# Substitutions in a minibinder against very short patch repair endonuclease

The target is a bacterial very short patch repair endonuclease.

Target sequence: MRARRKPMTRSENMARVKSKNTKPEVYLRKLLWHEGLRYRINYKDLSGKPDIYLPGYRTAIFVNGCFWHLHEGCKLSTIPKTNYDFWKEKLEGNAERDKRNYKKLEALGINVVVVWGCEIKEMMKSEETERDFIKKLVNLITAKEQS

Starting binder sequence: QQQEEDVPDEDLTPQQRELRRLNRELDDLMEQYEYLFEFGDPSSPDDRMELRALMAAAQETVNEIIAVRQ

In silico complex, binder last:
């Protein structure tokens, strides 16, 4: 008969997790830096406090986790079954708040670009995917104004 | 105008302080869960175990939030 395993405390769980990972926004910022783009981080003066703001291009970039922001059509975007009503309200509320923030920024003439966690995941797996995505992203940021 | 998160703890009721603490704890847990959920290896038993531990802690925190709101 095996002894019961003692459950980890919240503090022990948090310590284990924090030892491990580079945040997706840091990964993306390094790629933008290598492209020669100038930006500010966590720009709190704008609606939604975009993760990255490029003043020279009037462009705000949001790095959104697919779970937390309910990326539509993404297999990583699921609502937990336990406490379902709580999570549904929380996650749908996040998505609705995102929409309002983007509309406010667009009303100010700010270009809004969303980069999803699943996209960064694919970039991290493949140099070709990374190059293709960065070319697309740089084009979205620096695109010639439409006449 | 001051954002709600700028309100000092001494200006909150005990219930409001507890909800602030629990919501911050939930946010921190879910930041870590989301990273592992999206960037982890779904075939790794260690990653699956860590995801379960994070979600269990998050659900315990959610249960506390619901109870405090009563």
């Amino acid at each position: 008969m095996r002894a019961r395993r003692k459950p980890m405390t919240r503090s022990e769980n948090m310590a284990r997790v924090k030892s491990k990972n580079t945040k997706p926004e840091v990964y993306l910022r390094k790629l933008l830096w290598h492209e020669g783009l100038r930006y500010r981080i966590n720009y709190k003066d704008l609606s939604g406090k975009p993760d990255i703001y490029l003043p020279g291009y009037r462009t705000a970039i949001f790095v959104n986790g697919c779970f937390w922001h309910l990326h539509e059509g993404c297999k990583l975007s699921t609502i937990p079954k336990t406490n379902y009503d709580f999570w549904k309200e929380k996650l749908e509320g996040n998505a609705e708040r995102d929409k309002r923030n983007y509309k406010k920024l667009e009303a100010l003439g700010i270009n809004v670009v969303v980069v999803w966690g699943c996209e960064i995941k694919e970039m991290m797996k493949s140099e070709e995917t990374e190059r293709d995505f960065i070319k697309k992203l740089v084009n979205l940021i620096t695109a010639k104004e439409q006449s | 105008q001051q954002q709600e998160e700028d309100v000092p703890d001494e200006d909150l009721t005990p219930q409001q302080r507890e909800l602030r603490r629990l919501n911050r704890e939930l946010d921190d847990l879910m930041e870590q869960y989301e990273y592992l959920f999206e960037f982890g290896d779904p075939s790794s038993p260690d990653d699956r175990m860590e995801l379960r531990a994070l979600m269990a802690a998050a659900q315990e925190t959610v249960n506390e939030i619901i109870a405090v709101r009563q």

All structures here are predicted, and every binding outcome is computed from their interfaces rather than measured.

Trial 1. The first substitutions are Y33H+V62P. Binder Y33 only brushes target F67, while V62, in the binder's third helix, rests against target N83, F86 and W87. The pair is predicted to weaken binding greatly, so the starting design remains the running best. H33 makes no lasting contact, P62 keeps the two aromatic rings but leaves N83, and the binder sits differently. Proline lacks a backbone NH and may distort the helix, though H33 could also contribute.

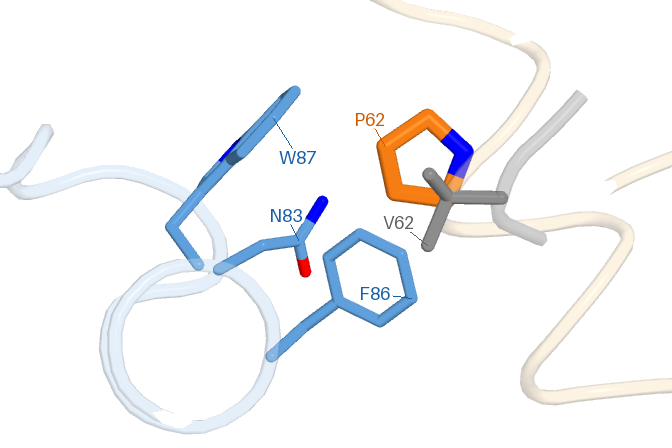
V62P beside target N83, F86 and W87, with the old side chain gray, the new one orange and the target's residues blue. Throughout, dashed lines are the polar contacts of just the one model drawn; the text goes by what most predictions agree on, which may be fewer bonds.

Trial 2. Next comes E38F+A58E+V62L. Binder E38 lies against target G65 and L76 and hydrogen-bonds to the backbone of C66 and F67. Binder A58 touches target W87, and V62 touches N83, F86 and W87. The predicted effect is strongly negative, and the trio is discarded. The model cannot place this binder reliably, so there are no new contacts to read. Every replacement is larger than the original, which makes crowding a plausible cause.

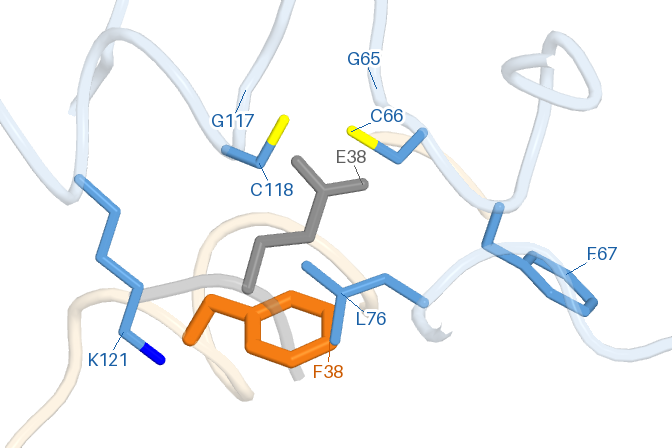
E38F with target G65, C66, F67, L76 and K121.

Trial 3. In E50L+L54V, binder E50 starts at the fringe of target R16, V17 and K20, and L54 leans on V17. The pair is predicted to be neutral and is not kept. L50 settles against target M8, N13 and R16, while V54 only grazes N13 and M14. A gain at one position may offset a loss at the other.

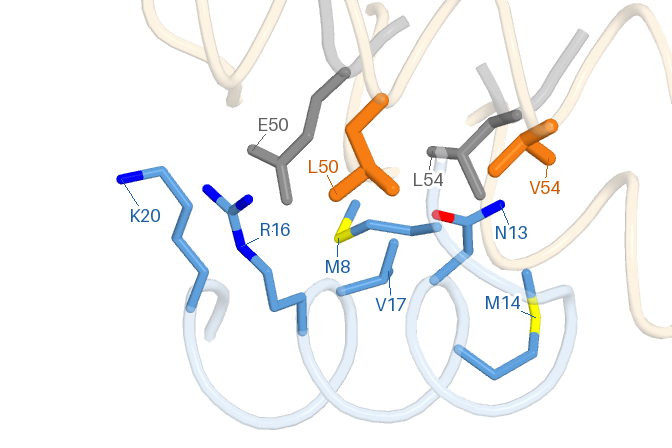
E50L+L54V with target M8, N13, M14, R16 and V17.

Trial 4. L26H+L54I replaces two binder leucines: L26, in the second helix against target F86 and W87, and L54, against target V17. This variant is predicted to bind more weakly and is set aside. H26 still meets both rings, but I54 has no consistent partner, and the salt bridge from binder E31 to target K23 disappears. These losses may matter, although neither substitution can be blamed separately.

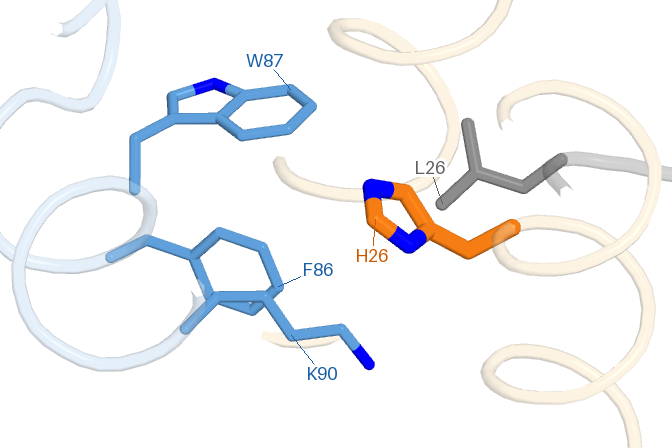
L26H with target F86, W87 and K90.

Trial 5. E60W+N63T alters binder E60, which lies against target R10, and N63, which hydrogen-bonds to target N83. Binding is predicted to be essentially unchanged, and the running best stands. W60 finds no stable contact and T63 only skims N83, while binder I66 comes to rest on target F86. The original contacts appear dispensable, or at least easy to compensate for.

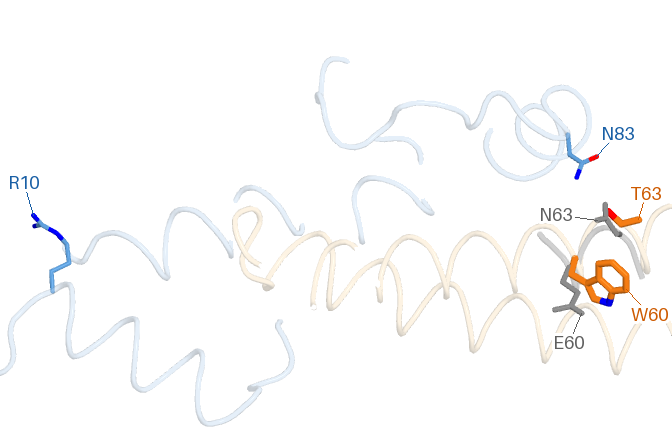
E60W+N63T with target R10 and N83.

Trial 6. D28A+E34N+V62A spans both contacting helices. Binder D28 has no regular partner. E34 sits against target G65 and W68 and hydrogen-bonds to the backbone of C66, F67 and W68, while V62 touches target N83, F86 and W87. The combination is predicted to strengthen binding and becomes the running best. A28 grazes target M14, N34 keeps the backbone bonds to F67 and W68, and A62 rests on F86. Binder N23 gains a hydrogen bond to target K90, I66 meets F86, and R69 forms a salt bridge with target E89. The small alanine at 62 may let the third helix settle closer, and asparagine can bond to the loop without burying a charge, but the credit belongs to the set.

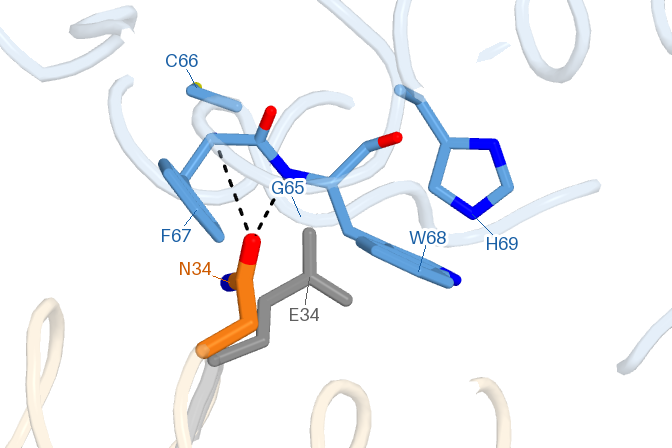
E34N with target G65, C66, F67 and W68.

Trial 7. In Q1L+E5Y+L26K, binder Q1 and E5 have only glancing contacts with target R100 and R97, respectively, whereas L26 lies on target F86 and W87. The variant is predicted to bind far more weakly and is dropped. No dependable arrangement of the complex emerges. Lysine at 26 is the likeliest suspect, since it would bring a positive charge to an aromatic patch close to target K90.

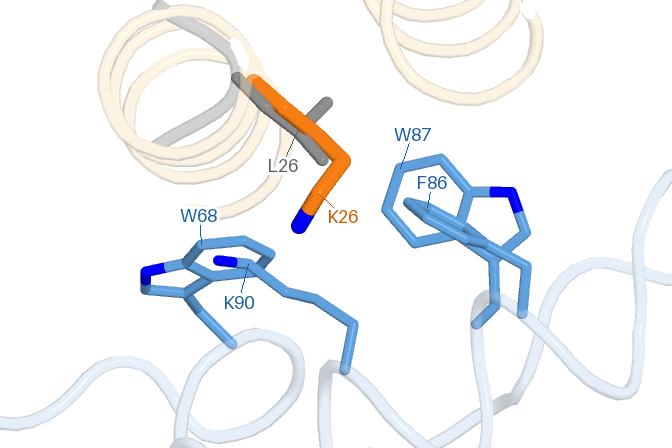
L26K, laid onto the earlier design's pose, with target W68, F86, W87 and K90.

Trial 8. N34Y+E38P changes two binder residues that hydrogen-bond to the target backbone, N34 at F67 and W68, and E38 at C66 and F67. E38 also bonds to target K121 through its own backbone. The predicted effect is neutral, so neither substitution is carried forward. The binder repositions, with Y34 against target P24 and G65, and P38 against L76 and K121, still making the backbone bond to K121. Nonpolar contact can apparently stand in for the lost side-chain hydrogen bonds.

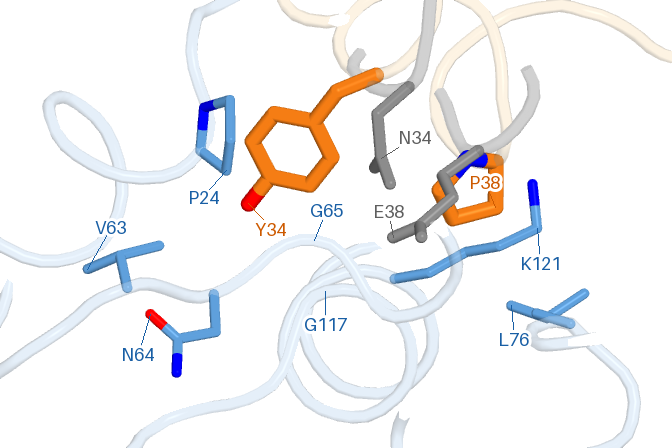
N34Y+E38P with target P24, G65, L76 and K121.

Trial 9. The substitutions are M30V+E50R+A62N. Binder M30 nestles among target F67, W68 and W87, E50 now forms a salt bridge with target R16, and A62 touches target F86. The set is predicted to be highly deleterious and is not retained. The binder's placement becomes too uncertain to interpret. Each change could cost something: valine lacks methionine's reach, arginine would face another positive charge, and asparagine adds polar bulk beside a ring.

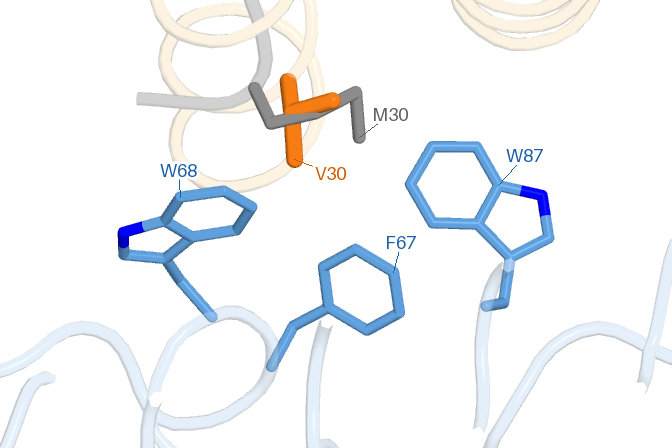
M30V with target F67, W68 and W87.

Trial 10. Y33W+A62L enlarges binder Y33, now resting on target F67, and A62, resting on target F86. The pair is expected to hurt, leaving the running best in place. Both new residues keep those partners, yet binder L26 and A58 lose target W87, and F37 loses target L76. The added bulk may prop the helices away from the surface, consistent with the earlier trials that put residues larger than alanine at 62.

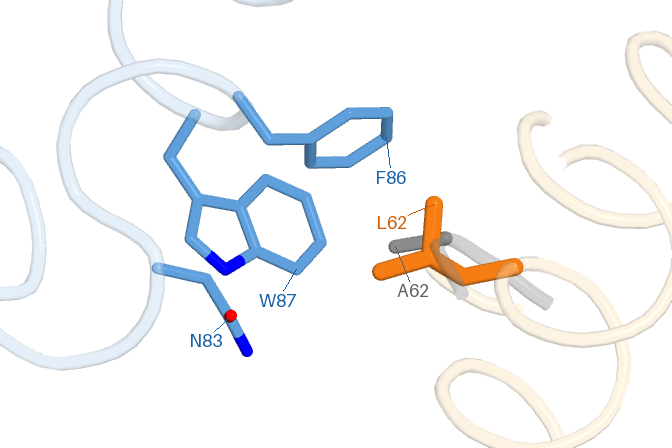
A62L with target N83, F86 and W87.

Trial 11. With E5G+L26N+M55V, the residues replaced are binder E5, marginally near target R97, L26, on target F86 and W87, and M55, lightly touching target P80 and W87. No appreciable change in binding is predicted, and the variant is not adopted. G5 and V55 make no sustained contacts, while N26 stays against both rings and hydrogen-bonds to target K90. Position 26 therefore seems to accept a compact, uncharged polar residue, perhaps because the new bond repays some lost hydrophobic contact.

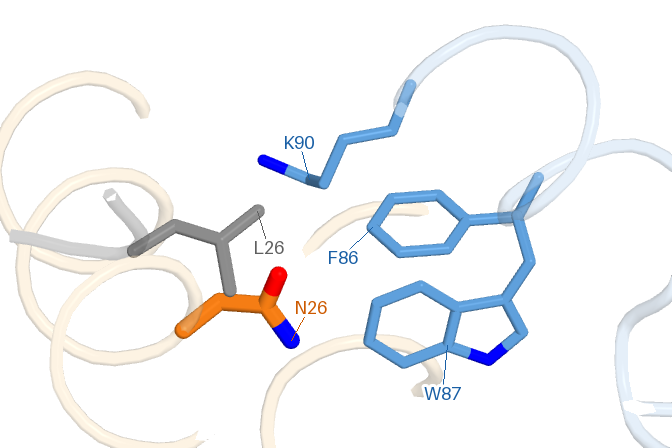
L26N with target F86, W87 and K90.

Trial 12. N34E+Q59M restores the original glutamate at binder position 34, where asparagine bonds to the backbone of target F67 and W68. It also replaces binder Q59, which hydrogen-bonds to target N83, W87 and the backbone of T82. The pair is predicted to weaken binding and is discarded. E34 still bonds to the loop, but M59 keeps only a nonpolar contact with W87. Methionine cannot reproduce the glutamine's hydrogen bonds, a likely cost, though the returning charge at 34 may add to it.

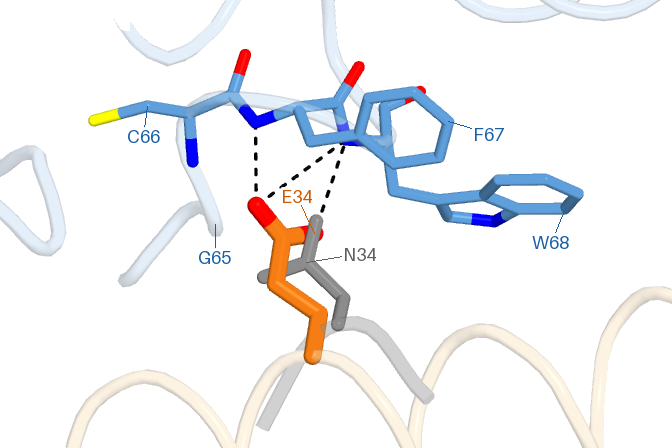
N34E with target G65, C66, F67 and W68.

Trial 13. E38T+A58G shortens two binder side chains. E38 touches target G65, C66 and L76 and bonds to the backbone of C66 and F67, while A58 sits against target W87. This design is predicted to bind more tightly and takes over as the running best. T38 gives up those loop bonds, lies against target L76, G117 and K121, and keeps its backbone bond to K121. G58 only brushes W87, and binder M55 now rests on target P80. Less bulk may allow a closer fit, even though glycine usually costs some helix stability.

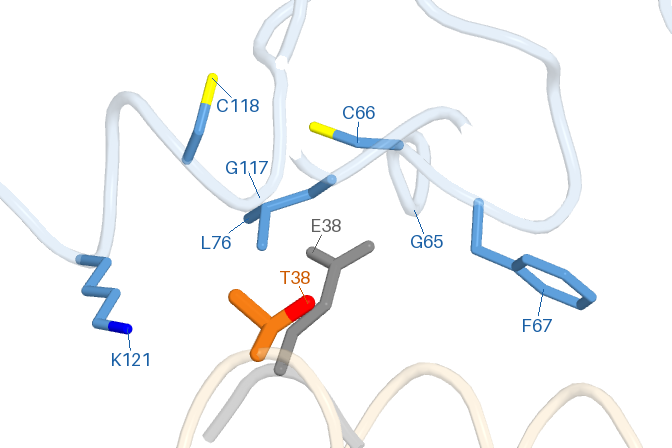
E38T with target C66, F67, L76, G117 and K121.

Trial 14. In E5L+M55I, binder E5 has no persistent contact, and M55 lies against target P80. The predicted effect is negative, so both original residues stay. L5 likewise finds no partner, I55 only skims P80, and the binder shifts on the target. Isoleucine may lack the reach of methionine. Valine was tolerated here in trial 11, but that was before the P80 contact became substantial.

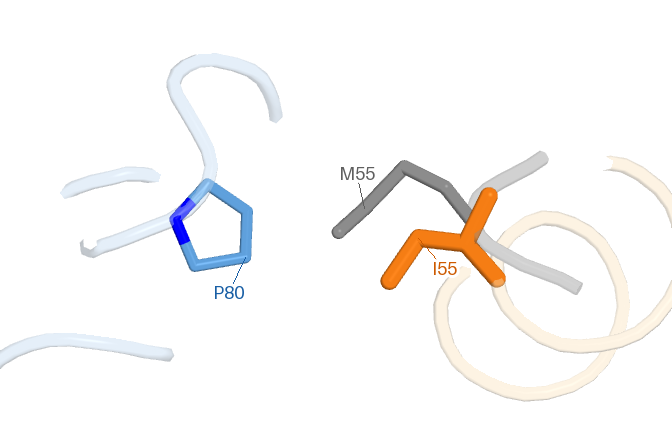
M55I with target P80.

Trial 15. F37W+G58I changes binder F37, which leans on target L76, and G58, which just reaches target W87. The variant is predicted to bind much more weakly and is set aside. W37 stays on L76 and hydrogen-bonds to its backbone, and I58 presses against W87, but binder F39 loses target G117 and M55 loses P80. Larger side chains may make local contacts at the expense of the wider fit. Trial 2 also paired a larger residue at 58 with a steep predicted loss.

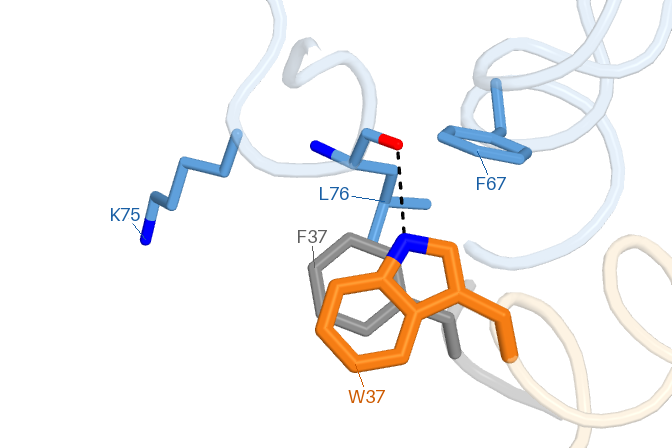
F37W with target F67, K75 and L76.

Trial 16. F37L+E60Y involves binder F37, against target L76, and E60, which by now has no regular partner. The pair is predicted to be beneficial and is carried forward. L37 keeps L76, while Y60 only grazes target M8 and N13. The binder adjusts its position, with L26 gaining contact with target W68 as N34 stops resting against it. The smaller leucine may permit this adjustment, but the contacts do not clearly explain the gain.

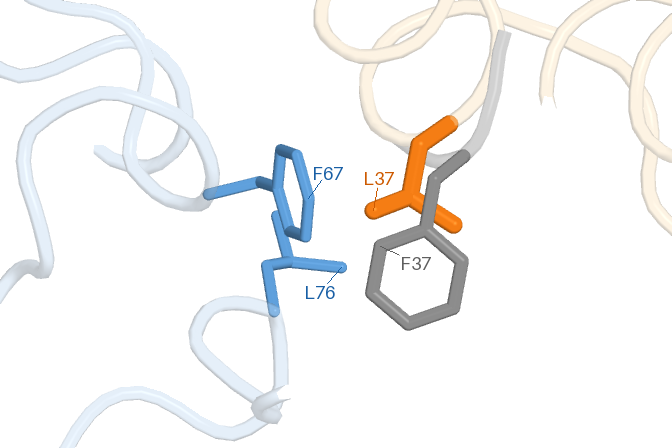
F37L with target F67 and L76.

The best design overall carries D28A+E34N+F37L+E38T+A58G+E60Y+V62A, from trials 6, 13 and 16. It is predicted to bind far more tightly than the starting design, and its interface is modelled with confidence.

Final binder sequence: QQQEEDVPDEDLTPQQRELRRLNRELDALMEQYNYLLTFGDPSSPDDRMELRALMAAGQYTANEIIAVRQ

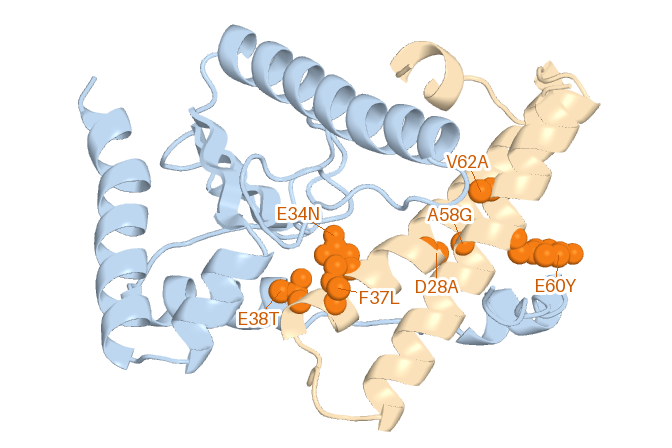
The whole final complex, with the target pale blue, the binder pale orange and the side chains that differ from the start as orange spheres.

The predictions favor a binder that covers the target's aromatic residues F67, W68, F86 and W87 without crowding them. Binder L26, M30 and Y33 supply much of that cover, with I65 and I66 on target F86, and asparagine is tolerated at 26. Binder positions 58 and 62, facing target W87 and F86, fare best as glycine and alanine. At the end of the second helix, the predictions favor leucine at 37 and threonine at 38 against target L76, while binder F39, never varied, lies among target P24, I120, K121 and M124.

The favored polar contacts come from uncharged amides: binder N34 on the target backbone from C66 to W68, and binder Q59 on target T82, N83 and W87. A long, flexible methionine at binder position 55 reaches target P80, and binder E25, D27, E50 and E64 pair with the target's basic R10, R16 and K90.

The predictions argue against added bulk at binder positions 33, 37, 58 and 62, phenylalanine at 38, proline at 62, valine at 30, and positive charge at 26 or 50. Every trial combines substitutions, so each preference is an inference, with the most consistent support for keeping 58 and 62 small.